A tyrosine in a loop, flanked by acidic residues, marks the site studied here on the DUF6894 domain-containing protein from Sphingomonas sp. Leaf357. The binder is an antibody Fv. All structures and binding outcomes described are computational predictions, and none comes from an assay.

Target sequence: MPRYFFNIHNDTLTQDYEGREFASLDAAREYAISETRILAAESVRELGHLILDHRIDILTTGHERVATIRFGDVIKIKPHEIGRKS

Starting design: VH: EVQLVESGGGLVQPGGSLRLSCAASEFAIFMYQMSWVRQAPGKGLEWVSVIQILGRIYYADSVKGRFTISRDNSKNTLYLQMNSLRAEDTGVYYCARDYNNSPKYWGQGTLVTVSS VL: DIQMTQSPSSLSASVGDRVTITCQASQDIYNRLNWYQQKPGKAPKLLIFDASKLDTGVPSRFSASGSGTDFTFTISSLQPEDIATYYCHQHYNHPMTFGQGTRLEIK

Predicted complex (target, then binder):
């Protein structure tokens, strides 16, 4: 039943005043990863770019930051192999 | 620069409905907390509703159950659907992009008049 | 709901005067209080956020202080362009609330 808070950092800070309960920090982290991927997908679709340092911070009721999930943390860019074999 | 343009205001009878729109430019609304704030003629500011980045929504008690905030990210537009309108809903309605959970970038407002 | 009470409701002052407006919250809101200026026919303008921080481009004659339940907004030397209504606003909890406003006039 721990409560976690999800603050969003882009060019400004938007604080989560209500929070949400999760069974564990790992569950809260999985939620934040999923939401970060949704925002990143929207950013690519609507803006045509992605600012990798935009992020969600996970905090405890004591205001301690216990995790940070960046756009750059939740996606992998897999390059096409160039010049293969040769 | 950030720009917000409200539209959809007008004269409506009590019990009627209006849909307000807020077209945003120079930023994407899905990346920010967005608010509606209203002001009755000659009166102070009253916060109406907010939609947060991750989709959580809050309403003032005076409008809860009658008003619905929403957004369409592909049109970069925020909406306020106002049903069961009352005389006390009369006022100028501002759309705002929040900064630190508070209105900072405001439109010019659209007037809603609820009168029999 | 957190009630915000401003004092005074209106005041008149001369150019060059020091002007002080107070705002009291019905519960502890820490530093989560803003000050807005609204000129007739215009949208509100954010002047001060989080109790004491000036927003970008706001003249240094504006200042504010306070925490908890008691907050103060000051114009150090009143200018003619400062004629407006001033609002405090808490963003500590939903529903977010404004004070009732203080109308400032020049004598």
């Amino acid at each position: 039943m721990p409560r976690y808070f999800f603050n969003i950092h882009n060019d400004t800070l938007t604080q989560d005043y209500e929070g949400r309960e999760f069974a564990s920090l790992d569950a809260a982290r999985e939620y934040a990863i999923s939401e970060t991927r949704i925002l990143a997908a929207e950013s690519v679709r609507e803006l045509g770019h992605l600012i990798l340092d935009h992020r969600i911070d996970i905090l405890t009721t004591g205001h301690e930051r216990v995790a940070t999930i960046r756009f750059g943390d939740v996606i992998k860019i897999k390059p096409h192999e160039i010049g293969r074999k040769s | 620069e950030v720009q917000l343009v409200e539209s959809g205001g007008g004269l409506v009878q009590p019990g009627g409905s209006l849909r307000l729109s807020c077209a945003a430019s120079e930023f994407a609304i899905f990346m920010y907390q967005m608010s509606w704030v209203r002001q009755a003629p000659g009166k102070g500011l009253e916060w109406v509703s907010v939609i947060q980045i991750l989709g959580r929504i809050y309403y003032a008690d005076s409008v809860k159950g009658r008003f619905t905030i929403s957004r369409d990210n592909s049109k970069n537009t925020l909406y306020l659907q106002m049903n069961s309108l009352r005389a006390e809903d009369t006022g100028v309605y501002y759309c705002a992009r929040d900064y630190n959970n508070s209105p900072k970038y405001w439109g010019q407002g659209t007037l809603v008049t609820v009168s029999s | 709901d957190i009630q915000m009470t401003q004092s005074p409701s209106s005041l008149s002052a001369s150019v060059g005067d020091r002007v002080t407006i107070t705002c009291q919250a019905s519960q502890d809101i820490y530093n989560r209080l803003n000050w807005y200026q609204q000129k007739p026919g215009k949208a509100p303008k954010l002047l001060i956020f989080d109790a004491s921080k000036l927003d970008t481009g706001v003249p240094s004659r504006f200042s504010a202080s306070g925490s908890g339940t008691d907050f103060t907004f000051t114009i150090s030397s009143l200018q003619p362009e400062d004629i407006a209504t001033y609002y405090c606003h808490q963003h500590y909890n939903h529903p977010m609330t404004f004070g009732q406003g203080t109308r400032l006039e020049i004598k």

Binder residues are labelled HC (heavy chain) or LC (light chain) and numbered sequentially along each chain; unlabelled residues belong to the target. At the start, the LC and CDR-H3 meet that tyrosine, Tyr17, and its loop. CDR-H1 rests against the helical stretch from Glu42 to Leu47, while CDR-H2 reaches the nonpolar Ile8 and Leu39. The starting design is the first running best, and replacements are carried forward only when they improve on the running best.

## Design 1

With HC phenylalanine 30 to tyrosine and LC histidine 91 to phenylalanine, computed binding goes down. In CDR-H1, HC Phe30 lies against Glu42, Ser43, Glu46 and Leu47; tyrosine hydrogen-bonds to the backbone of Glu42 and Ser43 but leaves Leu47. In CDR-L3, LC Phe91 touches Tyr17 without the hydrogen bonds the histidine makes to it. Either loss could contribute.

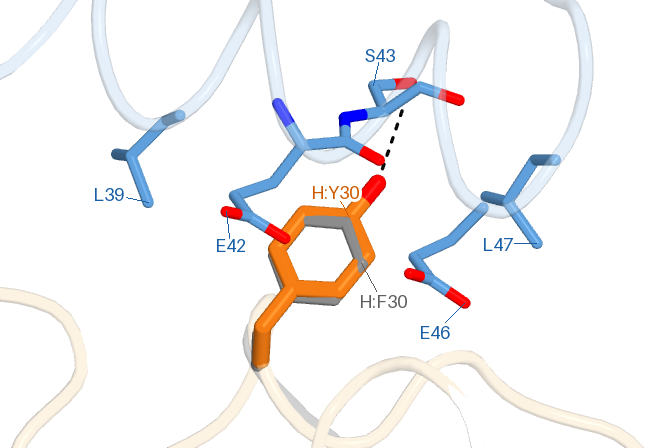
HC phenylalanine 30 (gray) to tyrosine (orange), with target residues including Glu42, Ser43, Glu46 and Leu47 in blue. Throughout, dashed lines are the polar contacts of just the one model drawn; a bond that most other predictions lack is treated as absent in the text.

## Design 2

The pairing of HC phenylalanine 30 to leucine and HC asparagine 100 to aspartate is strongly disfavored by the calculation. The original residues cover the helix and, from CDR-H3, form a backbone hydrogen bond with Leu13. The new complex cannot be modelled reliably, so its contacts are unknown.

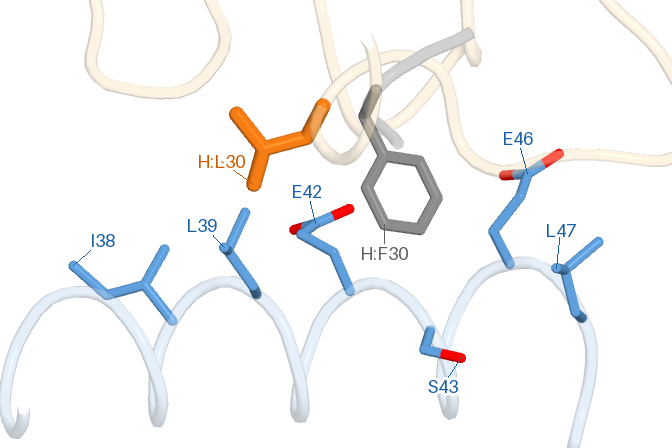
HC phenylalanine 30 to leucine, with Leu39, Glu42, Ser43, Glu46 and Leu47.

## Design 3

LC tyrosine 92 to arginine leaves computed binding about level. Both side chains only graze Tyr17 from CDR-L3, which suggests that the position contributes little in this setting. The replacement is not kept.

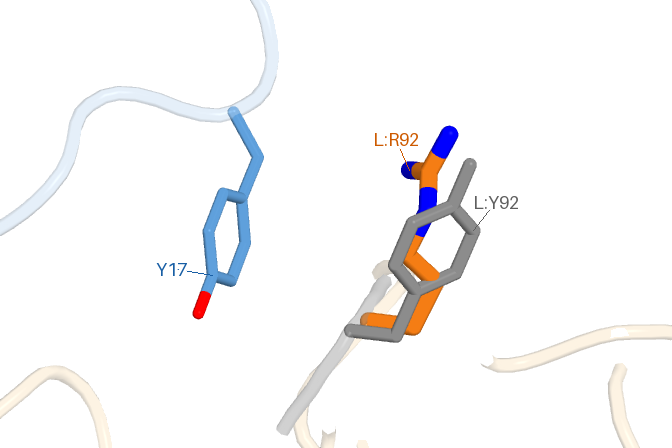
LC tyrosine 92 to arginine, beside Tyr17.

## Design 4

Changing HC arginine 56 to lysine and HC asparagine 100 to phenylalanine sends computed binding sharply down. HC Arg56, in CDR-H2, forms salt bridges with Asp16 and Glu18 and hydrogen-bonds to the Gly19 backbone. Lysine keeps the charge but lacks arginine's broad hydrogen-bonding group, and phenylalanine brings bulk to a largely polar loop. Without a dependable structure, both explanations remain conjecture.

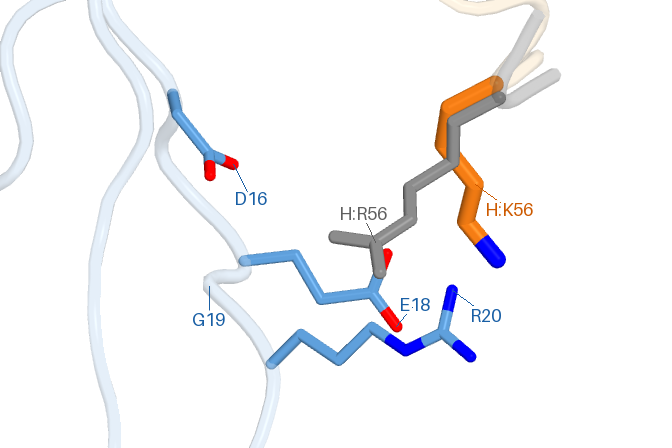
HC arginine 56 to lysine, with Asp16, Glu18, Gly19 and Arg20.

## Design 5

On its own, HC asparagine 100 to aspartate is strongly disfavored. Aspartate keeps the backbone bond to Leu13 and adds a hydrogen bond to Gln15, but HC Asn101 loses packing against Thr14 and Gln15, and HC Ile53 leaves Thr14. Negative charge may be costly near this acidic loop. This replacement could by itself account for the drop in design 2.

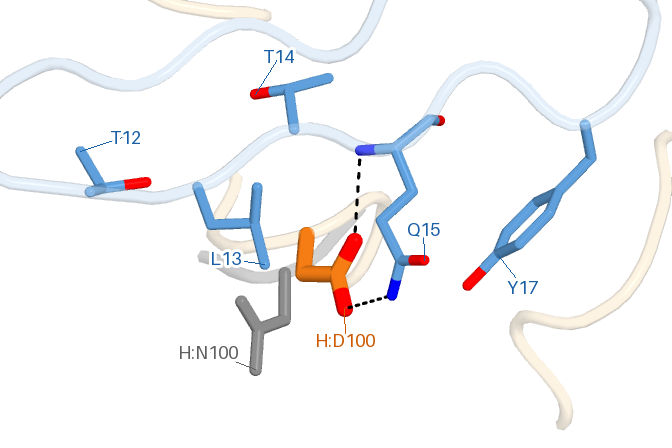
HC asparagine 100 to aspartate, with Leu13, Thr14, Gln15 and Tyr17.

## Design 6

HC phenylalanine 30 to tyrosine, made alone, brings computed binding down. The ring keeps Glu42 but loses Ser43, Glu46 and Leu47, and a new contact between HC Met31 and Leu39 does not compensate. The hydroxyl probably prevents the ring from settling against the helix.

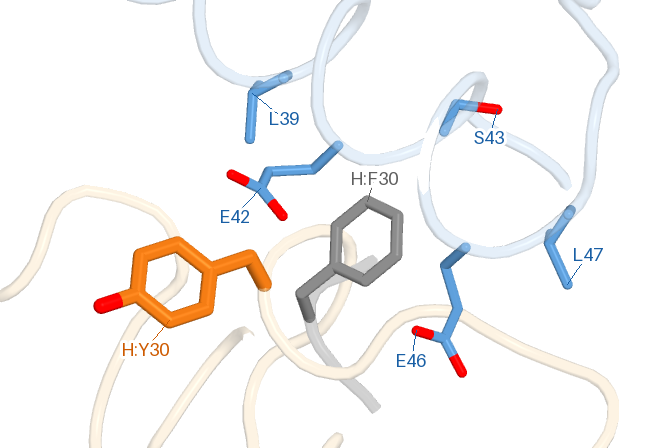
HC phenylalanine 30 to tyrosine, near Leu39, Glu42, Ser43, Glu46 and Leu47.

## Design 7

HC phenylalanine 30 to serine is disfavored by the calculation. Of the ring's partners, serine retains only Glu42, although HC Ala28 picks up Glu46. Since a small residue and a larger aromatic both lose the same contacts, coverage of the helix appears to be what matters.

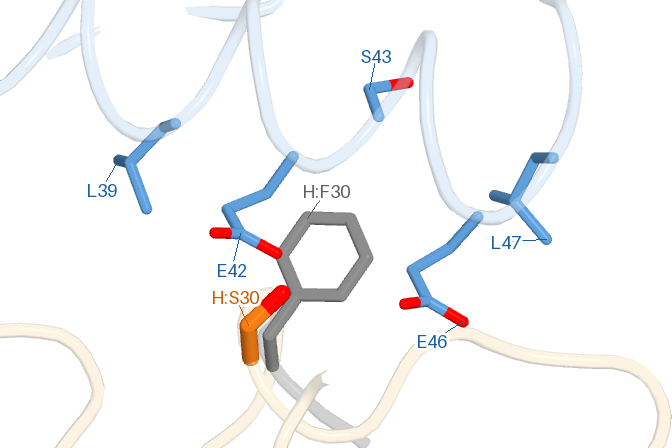
HC phenylalanine 30 to serine, with Glu42, Ser43, Glu46 and Leu47.

## Design 8

With HC alanine 28 to proline, computed binding is essentially unchanged. Either residue rests against Leu47 from CDR-H1, so the more rigid proline seems tolerated without adding anything. Alanine stays.

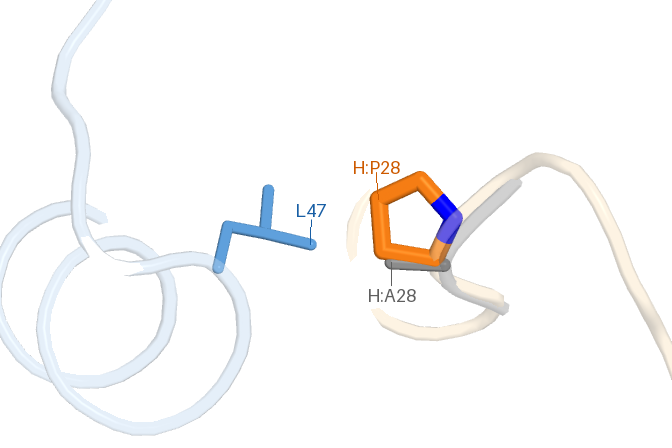
HC alanine 28 to proline, beside Leu47.

## Design 9

Combining HC tyrosine 32 to leucine with HC arginine 97 to leucine drives computed binding far down. HC Tyr32, in CDR-H1, hydrogen-bonds to Asp11 and lies against Asp11 and Thr12, while HC Arg97, in CDR-H3, only brushes Asp11. Removing a hydrogen-bond donor and a positive charge near this aspartate is a plausible cause, but the predicted arrangement is too uncertain to confirm it.

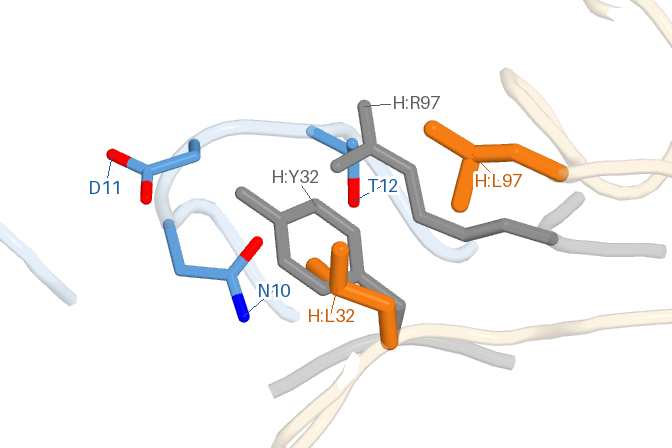
HC tyrosine 32 to leucine and HC arginine 97 to leucine, with Asn10, Asp11 and Thr12.

## Design 10

LC tyrosine 92 to arginine together with LC histidine 94 to asparagine is favored by the calculation. Both original CDR-L3 residues merely skim Tyr17. LC Arg92 now lies against it, as suits arginine's long chain and flat tip, while LC Asn94 lightly touches Glu18. HC Arg56 loses its packing against Glu18 and sits near the like-charged Arg20.

Because the arginine alone is neutral in design 3, the gain presumably comes from the asparagine or from the combination. Both replacements enter the running best.

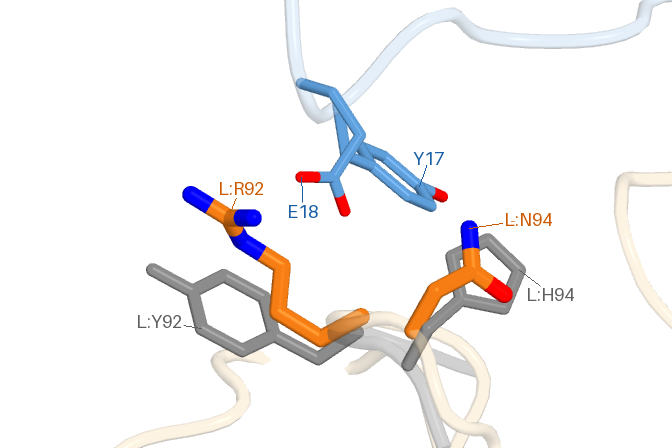
LC tyrosine 92 to arginine and LC histidine 94 to asparagine, with Tyr17 and Glu18.

## Design 11

After HC arginine 56 to tyrosine and HC asparagine 100 to threonine, computed binding holds about steady. HC Tyr56 gives up the bond to the Gly19 backbone but removes the like-charge pairing, lying against Arg20 and hydrogen-bonding to it and Tyr31. HC Asn100 hydrogen-bonds to Gln15 in the running best, whereas threonine only grazes Leu13. A gain and a loss may cancel, and neither replacement is kept.

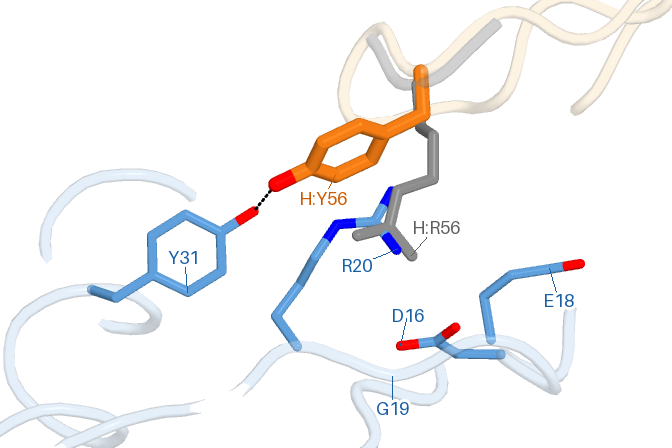
HC arginine 56 to tyrosine, with Glu18, Gly19, Arg20 and Tyr31.

## Design 12

HC isoleucine 53 to asparagine takes computed binding down. From CDR-H2, isoleucine spans Ile8, Thr14 and Leu39. Asparagine keeps Ile8 and Thr14 and hydrogen-bonds to the latter, but loses Leu39. The new bond probably does not repay placing an amide on a largely nonpolar patch.

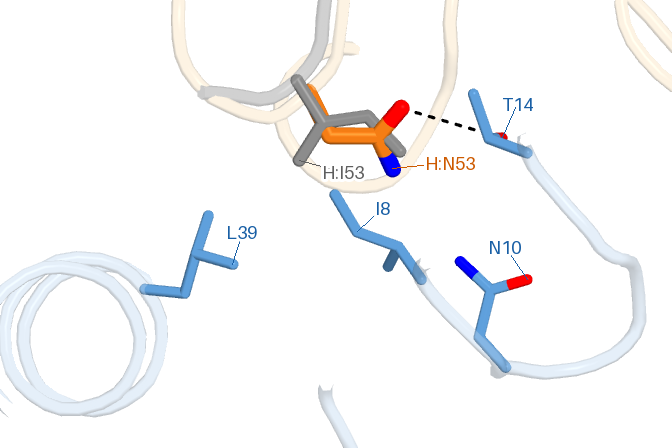
HC isoleucine 53 to asparagine, with Ile8, Asn10, Thr14 and Leu39.

## Design 13

The replacement of HC tyrosine 32 to aspartate is disfavored. The hydrogen bond to Asp11 and the ring's packing disappear, leaving a faint touch on Thr12. Aspartate is likely too short, and Asp11 may also repel it.

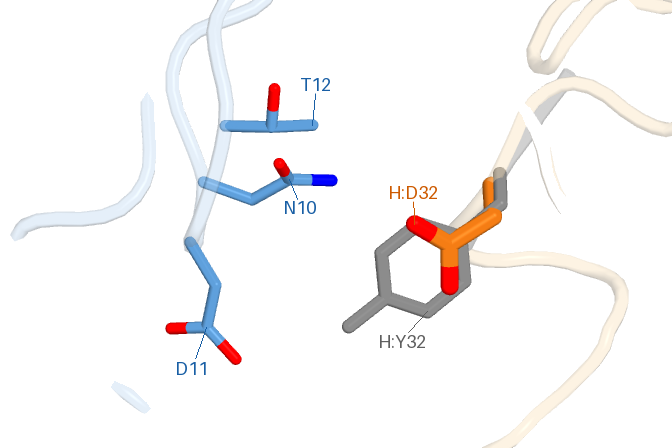
HC tyrosine 32 to aspartate, with Asn10, Asp11 and Thr12.

## Design 14

With HC leucine 54 to valine, computed binding goes down steeply. In the running best, this CDR-H2 leucine reaches strand residues Ile8 and Ile56 and helix residue Glu35. The shorter valine scarcely reaches Ile8, Tyr31 and Glu35, probably leaving a hydrophobic recess unfilled.

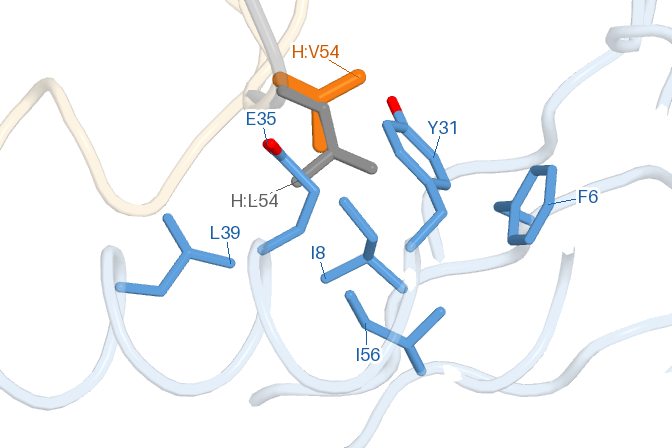
HC leucine 54 to valine, with Ile8, Tyr31, Glu35 and Ile56.

## Design 15

A design carrying HC phenylalanine 30 to tyrosine and HC leucine 54 to methionine is disfavored. Methionine keeps Ile8 and Glu35 and trades Ile56 for Phe6 and Tyr31. HC Tyr30 touches Ile38 and Glu42 but loses Ser43, Glu46 and Leu47. As the tyrosine is already disfavored alone, the effect of methionine remains unresolved.

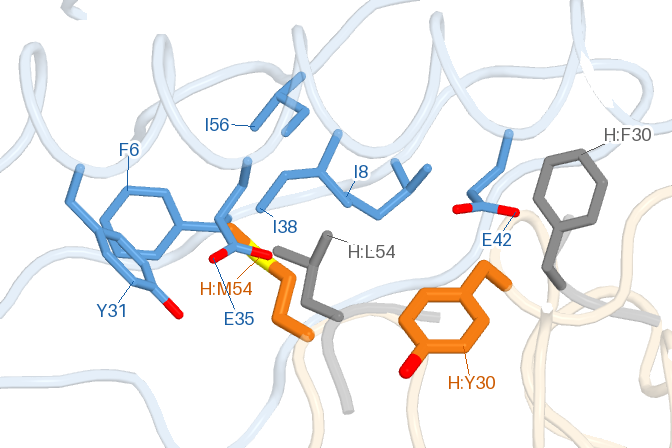
HC leucine 54 to methionine and HC phenylalanine 30 to tyrosine, with Phe6, Ile8, Tyr31, Glu35, Ile38 and Glu42.

## Design 16

Changing HC leucine 54 to isoleucine moves computed binding down. Isoleucine contacts Ile8, Tyr31 and Glu35 but misses Ile56. It has leucine's size yet branches near the backbone, as valine does, so reach and shape appear to matter beyond hydrophobicity.

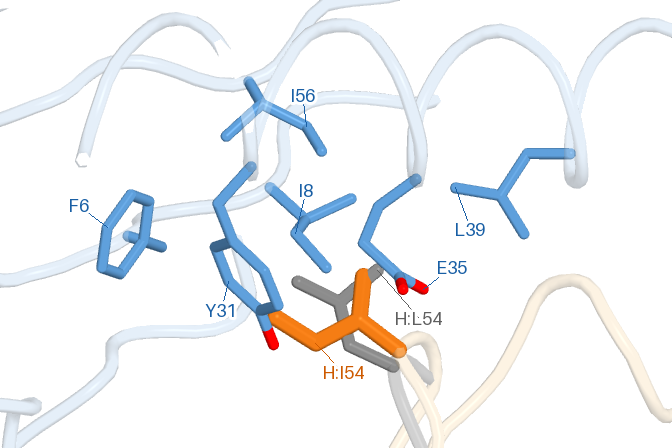
HC leucine 54 to isoleucine, with Ile8, Tyr31, Glu35 and Ile56.

## Design 17

With HC glutamine 33 to asparagine, computed binding goes up. Glutamine presses against Thr14 from CDR-H1, and the shorter asparagine hardly reaches it, so the local contact does not explain the gain. The benefit may be indirect: HC Met31 settles against Asn10, and HC Asn100 against Gln15, bonding to its backbone. Meanwhile HC Ala28 leaves Leu47 and HC Asn101 loses packing against Gln15. The replacement joins the running best.

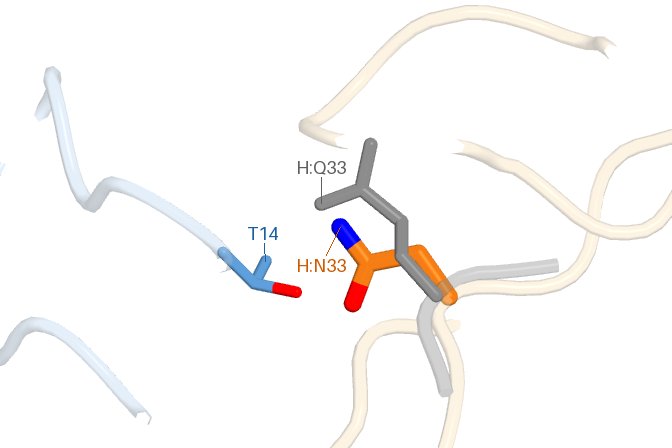
HC glutamine 33 to asparagine, beside Thr14.

## Design 18

LC arginine 32 to glutamate is heavily disfavored by the calculation. The CDR-L1 arginine lies against Tyr17 and hydrogen-bonds to it, whereas glutamate only brushes Gln15. The binder shifts: HC Met31 takes over Ser43 and Leu47 from HC Phe30 and loses its backbone bond to Asn10, while HC Asn33 bonds to Thr14. Losing Tyr17 and reversing a charge near the acidic loop probably both contribute. Arginine stays.

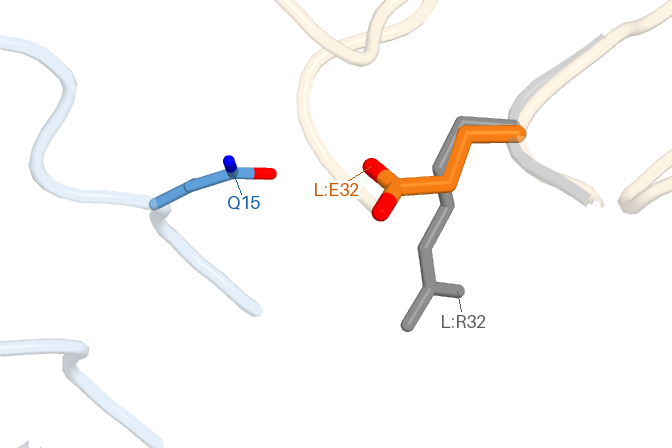
LC arginine 32 to glutamate, with Gln15, the old binder being overlaid on the new pose.

## The overall best

Design 17 is the overall best, with computed binding far above that of the start and a confidently predicted interface. It carries HC glutamine 33 to asparagine, LC tyrosine 92 to arginine and LC histidine 94 to asparagine.

Final design: VH: EVQLVESGGGLVQPGGSLRLSCAASEFAIFMYNMSWVRQAPGKGLEWVSVIQILGRIYYADSVKGRFTISRDNSKNTLYLQMNSLRAEDTGVYYCARDYNNSPKYWGQGTLVTVSS VL: DIQMTQSPSSLSASVGDRVTITCQASQDIYNRLNWYQQKPGKAPKLLIFDASKLDTGVPSRFSASGSGTDFTFTISSLQPEDIATYYCHQHRNNPMTFGQGTRLEIK

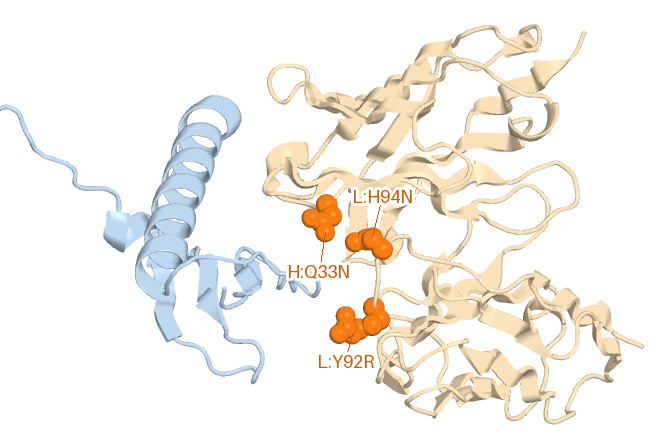
The whole final complex, with the target in pale blue, the binder in pale orange and side chains that differ from the start as orange spheres.

On the target's helix and strands, the predictions favor closely fitted nonpolar side chains: phenylalanine at HC 30 across Glu42, Ser43, Glu46 and Leu47, isoleucine at HC 53 against Ile8 and Leu39, and leucine at HC 54 reaching Ile56. Along the acidic loop, they favor neutral or positive hydrogen-bonding groups: tyrosine at HC 32 for Asp11, asparagine at HC 100 for Gln15, and arginine at LC 32 for Tyr17. HC 56 accepts arginine, or tyrosine when paired with threonine at HC 100.

The predicted gains come from lightly engaged positions, with the shorter amide at HC 33 and the pairing of LC Arg92 with LC Asn94. The predictions argue against acidic residues facing the loop, polar side chains at HC 30 or HC 53 even when they add hydrogen bonds, and residues branched near the backbone at HC 54.